The target was a PAS domain S-box protein from Halobacteria, possibly a single domain of a longer chain.

Target sequence: MEMGDFSSVLLEHAREKLVVVDAAGTYVYVNEASTEIVGYEPSQLVGERAIEYVHPDDRTTVLEQFEAVIEATGSSATVRYRHAAADGGWVWLESRFTNPRTTRSRAVS

The starting design was a 67-residue minibinder: PPARPSFSEEEVARGLRAYRLIIAELRRFAERLGDREERRRLLDILRRPYLIIERPGTPPEEEAAER

The two are predicted to dock like this:
């Protein structure tokens, strides 16, 4: 895979914040749209726990939805929550959490 | 105010395509790291990654309606 293909994919999502997290909710990847939407550069977020950027009043709902998605491969959930803004305020986001099918059961099971 | 629909199939498909390319690229970089500890950490993190697609939304109408 060439870096040029990677750049093209990023341009397709120029208006949406695209995020990859691990099972603990730690940011693994954040695209450049983050800067325009919440004000944080991707490098400021990668390695941080995503829940720390969720408004305290929204954390329980977000965690419950994320946990449900973790437990079911191929599942997704949509949630609205407030993300911290770099300027000190909050930004309402609509987010779709997806547990993609990255590995299927082996045909021999 | 007009209702904002949930994520379309097209948006989800684009996100999943991006996800696959991102994970593949991150794994390729991890496999080339000279530092064995960093390589192991990154590959472990990439074991169960999850995709999140987000966009700016309007405040929920329920907050306005609770008066």
């Amino acid at each position: 895979m060439e870096m040029g293909d990677f750049s093209s994919v990023l341009l397709e999502h120029a208006r949406e914040k695209l995020v990859v997290v691990d099972a603990a909710g730690t940011y693994v990847y954040v695209n450049e749209a983050s800067t325009e939407i919440v004000g944080y550069e991707p490098s400021q977020l990668v390695g941080e726990r995503a829940i720390e950027y969720v408004h305290p009043d929204d954390r329980t709902t977000v965690l419950e939805q994320f946990e449900a998605v973790i437990e079911a491969t191929g599942s997704s959930a949509t949630v609205r929550y407030r993300h911290a803004a770099a300027d000190g305020g909050w930004v309402w986001l609509e987010s779709r959490f997806t547990n993609p099918r990255t590995t299927r059961s082996r045909a021999v099971s | 105010p007009p209702a904002r629909p949930s994520f379309s199939e097209e948006e989800v498909a684009r996100g999943l395509r991006a996800y696959r390319l991102i994970i593949a690229e991150l794994r390729r970089f991890a496999e080339r790291l000279g530092d064995r500890e960093e390589r192991r950490r990154l590959l472990d993190i990439l074991r169960r990654p999850y995709l999140i697609i987000e966009r700016p939304g309007t405040p929920p109408e329920e907050e306005a309606a609770e008066r």

The site centered on two target strands, Leu18 to Asp22 and Trp92 to Asn99, and the adjoining helices. A binder strand, Tyr50 to Pro56, paired with both target strands, while the binder's first helix lay alongside. All structures were computed, and each mutation's effect was deduced from those predictions, not measured. Every mutant was built from and compared with the parent sequence, the best design at that point.

## Mutant 1: p.Pro60Ala

Binder Pro60, in the third helix, rested against target Trp92. Its replacement by alanine tended to leave predicted binding alone, and the parent sequence was retained. Ala60 had no consistent target contact, and binder Pro59 also lost touch with Trp92, suggesting that this peripheral packing contributed little.

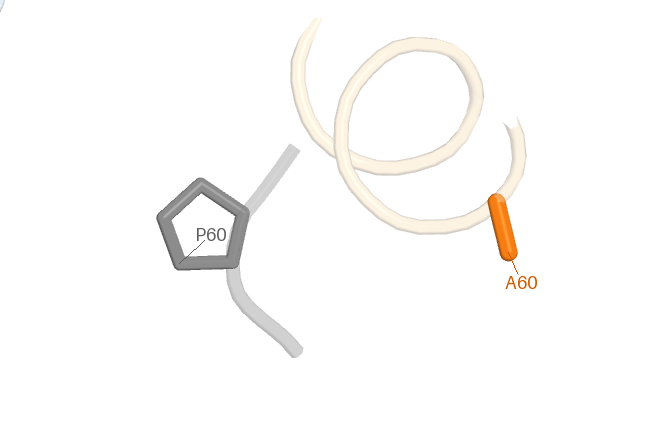
The p.Pro60Ala site, with the old binder superposed on the new pose, the old side chain gray and the new one orange; target residues, blue in close-ups, are too distant to appear. Throughout, dashed lines are the polar contacts of just the one model drawn; the text follows the consensus of the predictions, so the two can differ.

## Mutant 2: p.Arg14Met

In the first helix, binder Arg14 formed a salt bridge with target Glu16 and a backbone hydrogen bond to target His13. Methionine appeared to impair predicted binding and was discarded. Met14 held neither contact, although binder Arg55 now paired with Glu16. A neutral side chain probably could not replace the positive charge beside this acidic residue.

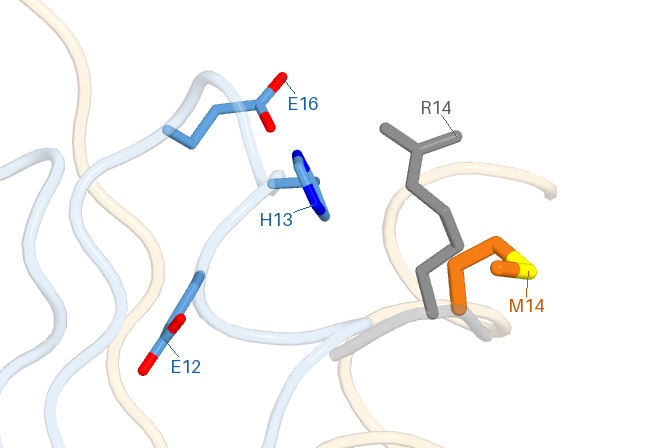
The p.Arg14Met mutation with target Glu12, His13 and Glu16.

## Mutant 3: p.Tyr50Phe

Tyr50 began the binder strand, bonding to the backbone of target Val21 and lying against Val21, Asp22, Ala23, Phe66, Ile70 and Asn99. The phenylalanine variant gained predicted affinity and became the parent sequence. Phe50 kept all these contacts, and binder Thr58 added a backbone hydrogen bond to target Arg80. The largely nonpolar pocket may have favored a ring without a hydroxyl, which is costly to bury unpaired.

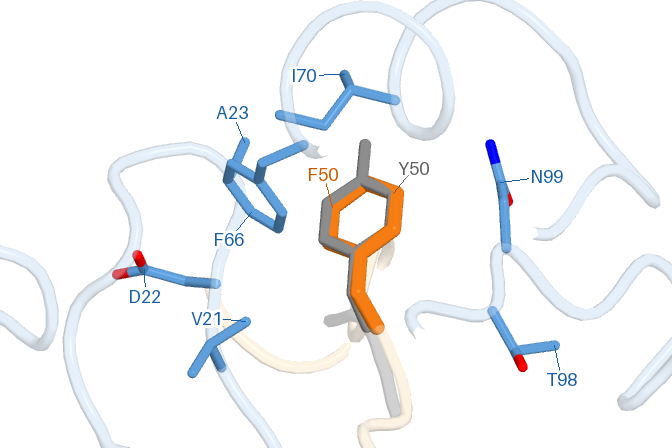
The p.Tyr50Phe mutation among target residues including Val21, Phe66, Ile70 and Asn99.

## Mutant 4: p.Glu54Ile

Binder strand residue Glu54 made a backbone bond and a salt bridge with target Lys17, hydrogen-bonded to Tyr81 and Ser95, and leaned on Ser95. With isoleucine engineered here, the binder was predicted to be a tighter partner, and the mutation was carried forward.

Ile54 kept the backbone bond and packed against target Lys17, Val19 and Leu93. Elsewhere, binder Leu51 reached target Leu18, and binder Arg48 bonded to the backbone of target Ile70. Nonpolar packing and isoleucine's preference for strands probably outweighed the lost polar interactions.

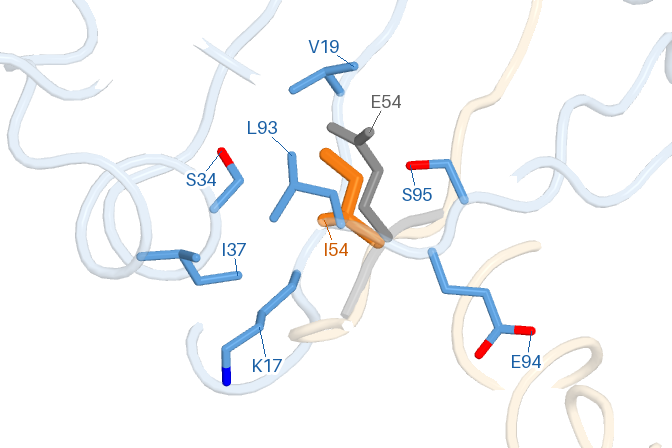
The p.Glu54Ile mutation with target residues including Lys17, Val19, Leu93 and Ser95.

## Mutant 5: p.Glu25Leu

Glu25, in the binder's first helix, only grazed target Phe6. Leucine tended to leave modelled binding unchanged and was not adopted. Leu25 merely brushed target Leu10, so it probably buried too little surface to matter.

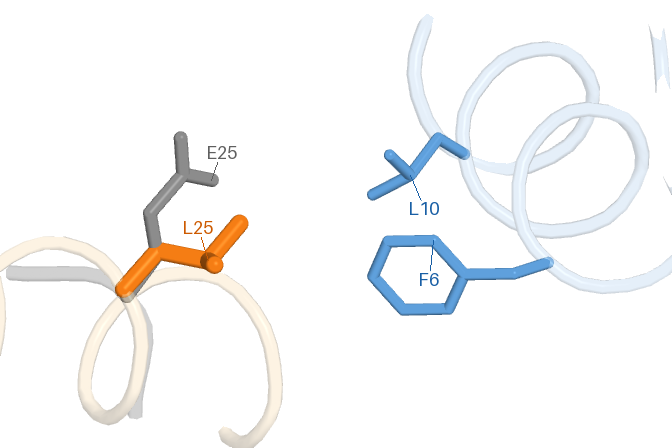
The p.Glu25Leu mutation with target Phe6 and Leu10.

## Mutant 6: p.Phe7Asn

Phe7, in the binder's N-terminal loop, lay across target Thr78, Glu94, Ser95 and Arg96. Asparagine appeared to impair predicted binding severely and was rejected. The mutant could not be placed reliably on the target. A small polar amide was presumably a poor substitute for nonpolar bulk against the sheet.

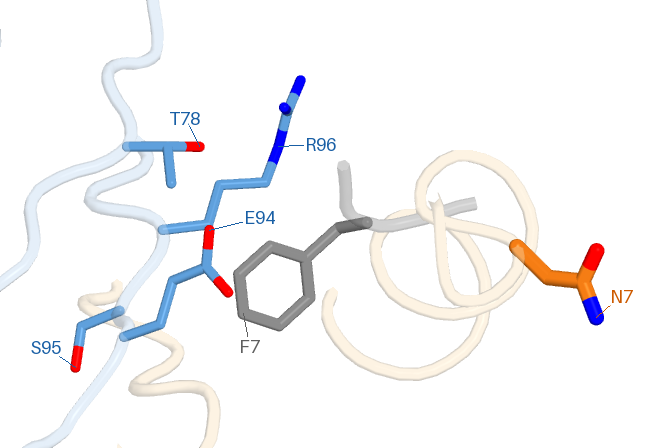
The p.Phe7Asn mutant superposed on the earlier design's pose, with target Thr78, Glu94, Ser95 and Arg96.

## Mutant 7: p.Arg55Asn

Binder strand residue Arg55 paired with the backbone of target Glu94 and packed against that residue. The asparagine variant suffered a large loss of predicted affinity and was dropped. No dependable complex emerged, leaving the cause uncertain. Asparagine is shorter and less suited to strands, and may have disturbed the pairing.

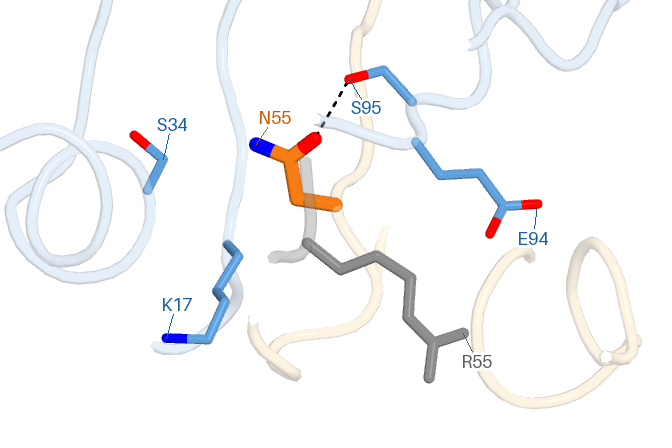
The p.Arg55Asn mutation with target Lys17, Ser34, Glu94 and Ser95.

## Mutant 8: p.Glu25Pro/p.Phe50Tyr

Binder Glu25 skimmed target Phe6, while binder Phe50 bonded to the Val21 backbone and contacted target Val21, Asp22, Ala23, Ile70 and Asn99. With proline and tyrosine introduced, the binder was predicted to be a far looser partner, and neither was kept.

Its position on the target was uncertain. Proline may have disrupted the first helix, and tyrosine restored the hydroxyl disfavored earlier, but their contributions were not separated.

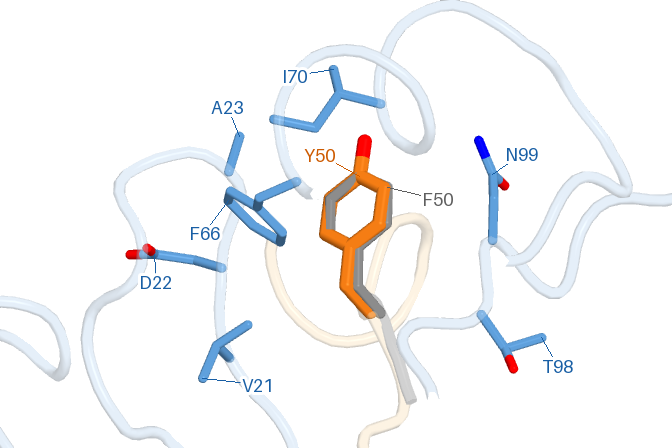
The p.Phe50Tyr mutation with target residues including Val21, Phe66, Ile70 and Asn99.

## Mutant 9: p.Pro49Ala/p.Ile53Leu

Binder Pro49, just before the strand, touched target Thr102, and binder Ile53 paired with the backbone of target Arg96. Alanine and leucine together tended to improve predicted binding, and this mutant became the parent sequence.

Leu53 kept its backbone bond and now packed against Arg96. Binder Ala49 and Arg47 made backbone hydrogen bonds to target Arg101, which Phe50 also contacted, and binder Phe29 reached target Phe6. Binder Leu16, Arg48 and Phe50 lost contacts with target Pro100, Ile70 and Val21, respectively. A freed loop backbone or better side-chain fit could explain the gain, but neither mutation was tested alone.

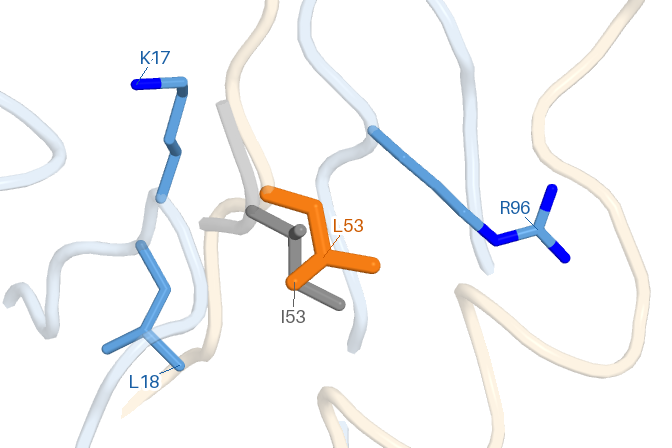
The p.Ile53Leu mutation with target Lys17, Leu18 and Arg96.

## Mutant 10: p.Ile52Val

Midway along the binder strand, Ile52 bonded to the backbone of target Val19 and nestled against Val19, Val21 and Phe97. Valine appeared to have no appreciable effect on predicted binding, so the parent sequence stood. Val52 preserved every contact, suggesting that either branched, nonpolar side chain suited this patch.

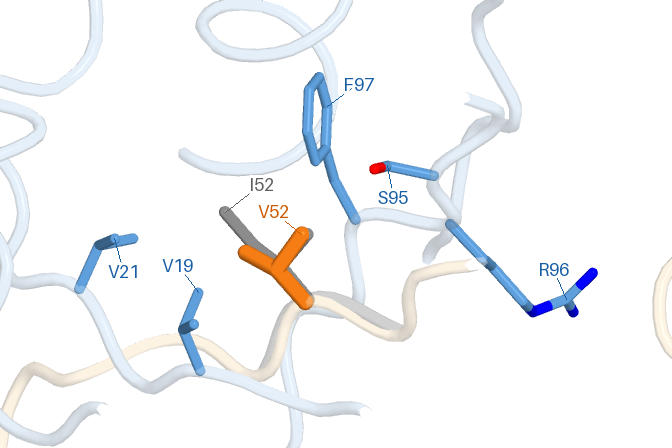
The p.Ile52Val mutation with target residues including Val19, Val21 and Phe97.

## Mutant 11: p.Ile52Val/p.Pro56Arg

Binder Ile52 contacted target Val19, Val21 and Phe97, and Pro56, ending the strand, touched target Ile37. The variant with valine and arginine kept about the same predicted affinity and was not adopted. Val52 retained its contacts, Arg56 packed against target Ile37 and Val91, and binder Phe50 reached target Val69. Since valine alone was neutral, arginine also seemed tolerated, perhaps through its aliphatic stem.

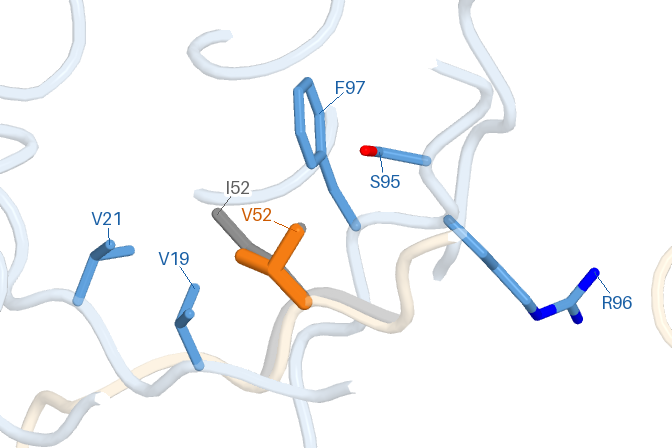
The p.Ile52Val mutation of the double mutant with target residues including Val19, Val21 and Phe97.

## Mutant 12: p.Phe7Ile

Binder Phe7 still covered target Thr78 and Glu94 to Arg96. With isoleucine there, the binder was predicted to be an essentially unchanged partner, and phenylalanine was retained.

Ile7 engaged only Arg96, through packing and a backbone hydrogen bond. Binder Leu16 regained target Pro100, while Leu53 lost its packing on Arg96, and Arg55 its packing and salt bridge with Glu94. Taken with p.Phe7Asn, this suggested that position 7 needed hydrophobicity more than an aromatic ring.

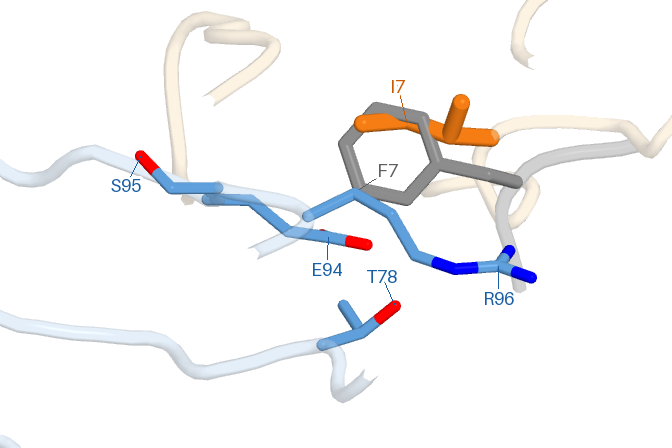
The p.Phe7Ile mutation with target Thr78, Glu94, Ser95 and Arg96.

## Mutant 13: p.Gly15Gln/p.Leu46Tyr

Gly15, in the binder's first helix, and Leu46, in its second, made only glancing contact with target Leu18 and Val28, respectively. Glutamine and tyrosine together tended to worsen predicted binding greatly and were discarded.

Gln15 grazed target Glu16, and Tyr46 had no lasting target contact. These small changes did not explain the loss. Either larger side chain might have crowded the binder's fold or the interface.

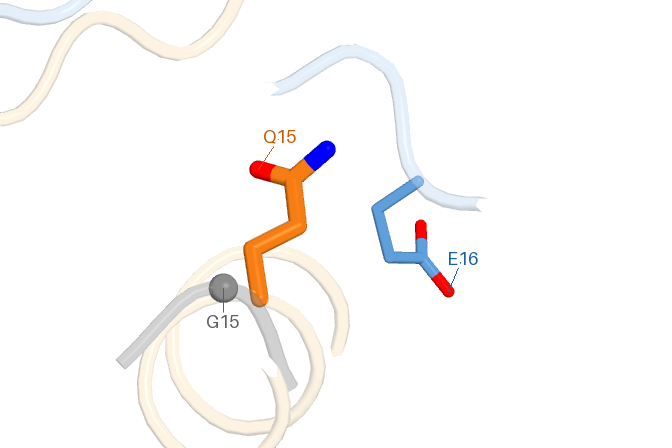
The p.Gly15Gln mutation with target Glu16.

## Mutant 14: p.Ile22Met

Ile22, in the binder's first helix, sat against target Leu18 and Tyr29. Methionine appeared to impair predicted binding and was rejected. Met22 kept both contacts and added target Val20, while binder Leu53 lost its packing on target Arg96. The longer, more flexible side chain may have fitted less snugly despite its reach.

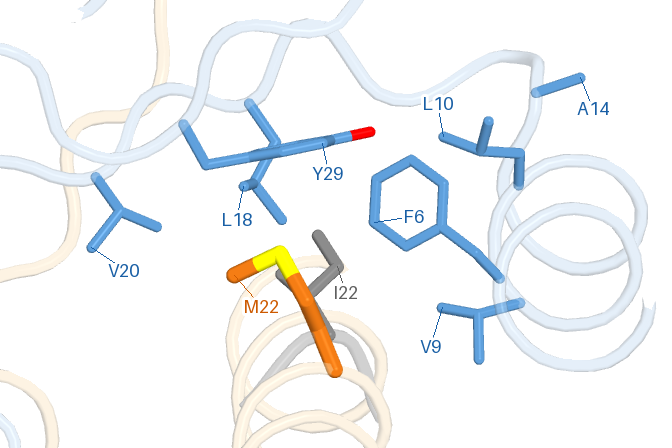
The p.Ile22Met mutation with target residues including Leu18, Val20 and Tyr29.

## Mutant 15: p.Gly57Arg

Binder Gly57, just past the strand, paired with the backbone of target Trp92. The arginine variant roughly kept its predicted affinity and was not carried forward. Arg57 preserved that bond and lay along target Trp92, Leu93 and Glu94, but approached the like-charged Arg80, which binder Arg4 no longer did. Added packing and repulsion may have offset each other.

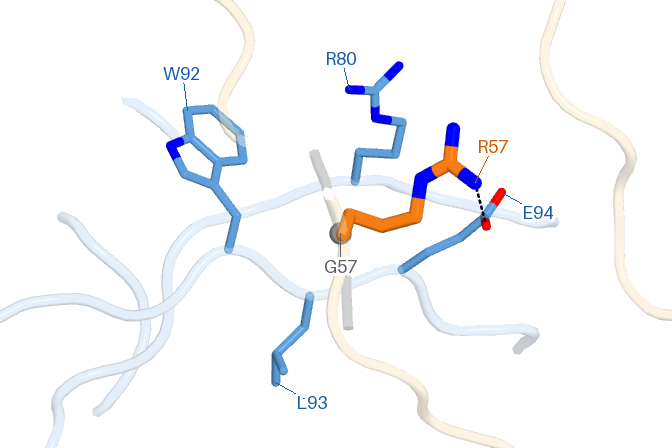
The p.Gly57Arg mutation with target Arg80, Trp92, Leu93 and Glu94.

## Mutant 16: p.Pro59Met

Binder loop residue Pro59 leaned on target Trp92. With methionine in its place, the binder was predicted to be a similar partner, and the parent sequence was kept. Met59 also touched Trp92. Binder Arg17 gained a salt bridge with target Glu12 and Thr58 a hydrogen bond to target Arg80, while Phe29 lost target Phe6. As with p.Pro60Ala, this region seemed permissive.

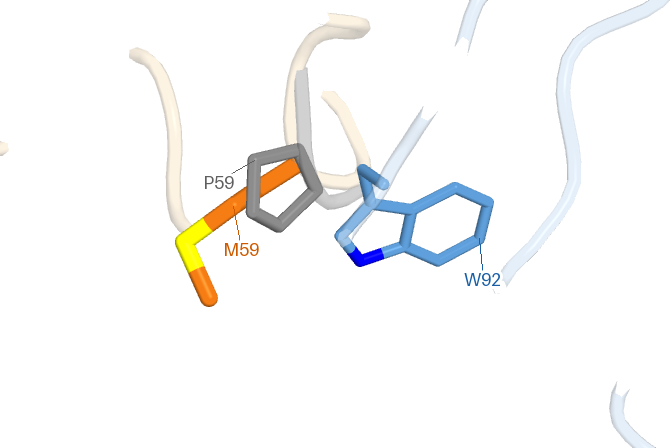
The p.Pro59Met mutation with target Trp92.

## Mutant 17: p.Arg47Asp/p.Ile52Val

Arg47, in the binder's second helix, made a backbone hydrogen bond to target Arg101, and binder Ile52 contacted target Val19, Val21 and Phe97. Aspartate and valine together tended to leave predicted binding alone and were not adopted. Both positions kept their contacts. The charge reversal probably mattered little because position 47 bonded through its backbone.

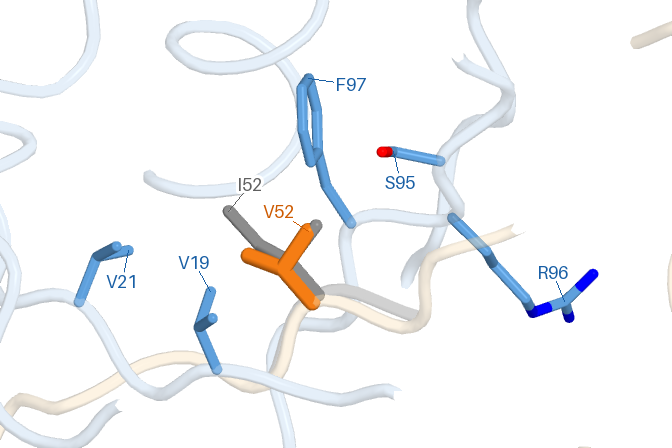
The p.Ile52Val mutation accompanying p.Arg47Asp, with target residues including Val19, Val21 and Phe97.

## Final design and target preferences

The best design was mutant 9, carrying p.Pro49Ala/p.Tyr50Phe/p.Ile53Leu/p.Glu54Ile. It was predicted to bind far better than the starting design, with a confidently modelled interface.

Final sequence: PPARPSFSEEEVARGLRAYRLIIAELRRFAERLGDREERRRLLDILRRAFLILIRPGTPPEEEAAER

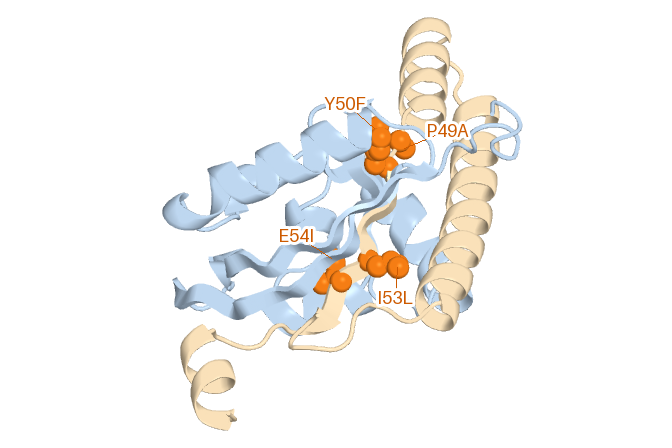
The final complex, with the target pale blue, the binder pale orange and side chains differing from the start as orange spheres.

The predictions favored a binder strand paired with both target strands and presenting nonpolar side chains at alternating positions: phenylalanine at 50 near target Phe66 and Ile70, isoleucine or valine at 52 against Val19, Val21 and Phe97, and isoleucine at 54 against Val19 and Leu93. Ala49 and Leu53 were favored as a pair.

Outside the strand, they favored a hydrophobic residue at binder position 7 against target Arg96, arginine at 14 beside target Glu16, and isoleucine at 22 against target Leu18 and Tyr29. Binder positions 47, 56, 57, 59 and 60 tolerated the substitutions tried, and 25 accepted leucine.

The predictions argued against methionine at 14 or 22, and strongly against asparagine at 7 or in place of Arg55 and the combinations p.Glu25Pro/p.Phe50Tyr and p.Gly15Gln/p.Leu46Tyr.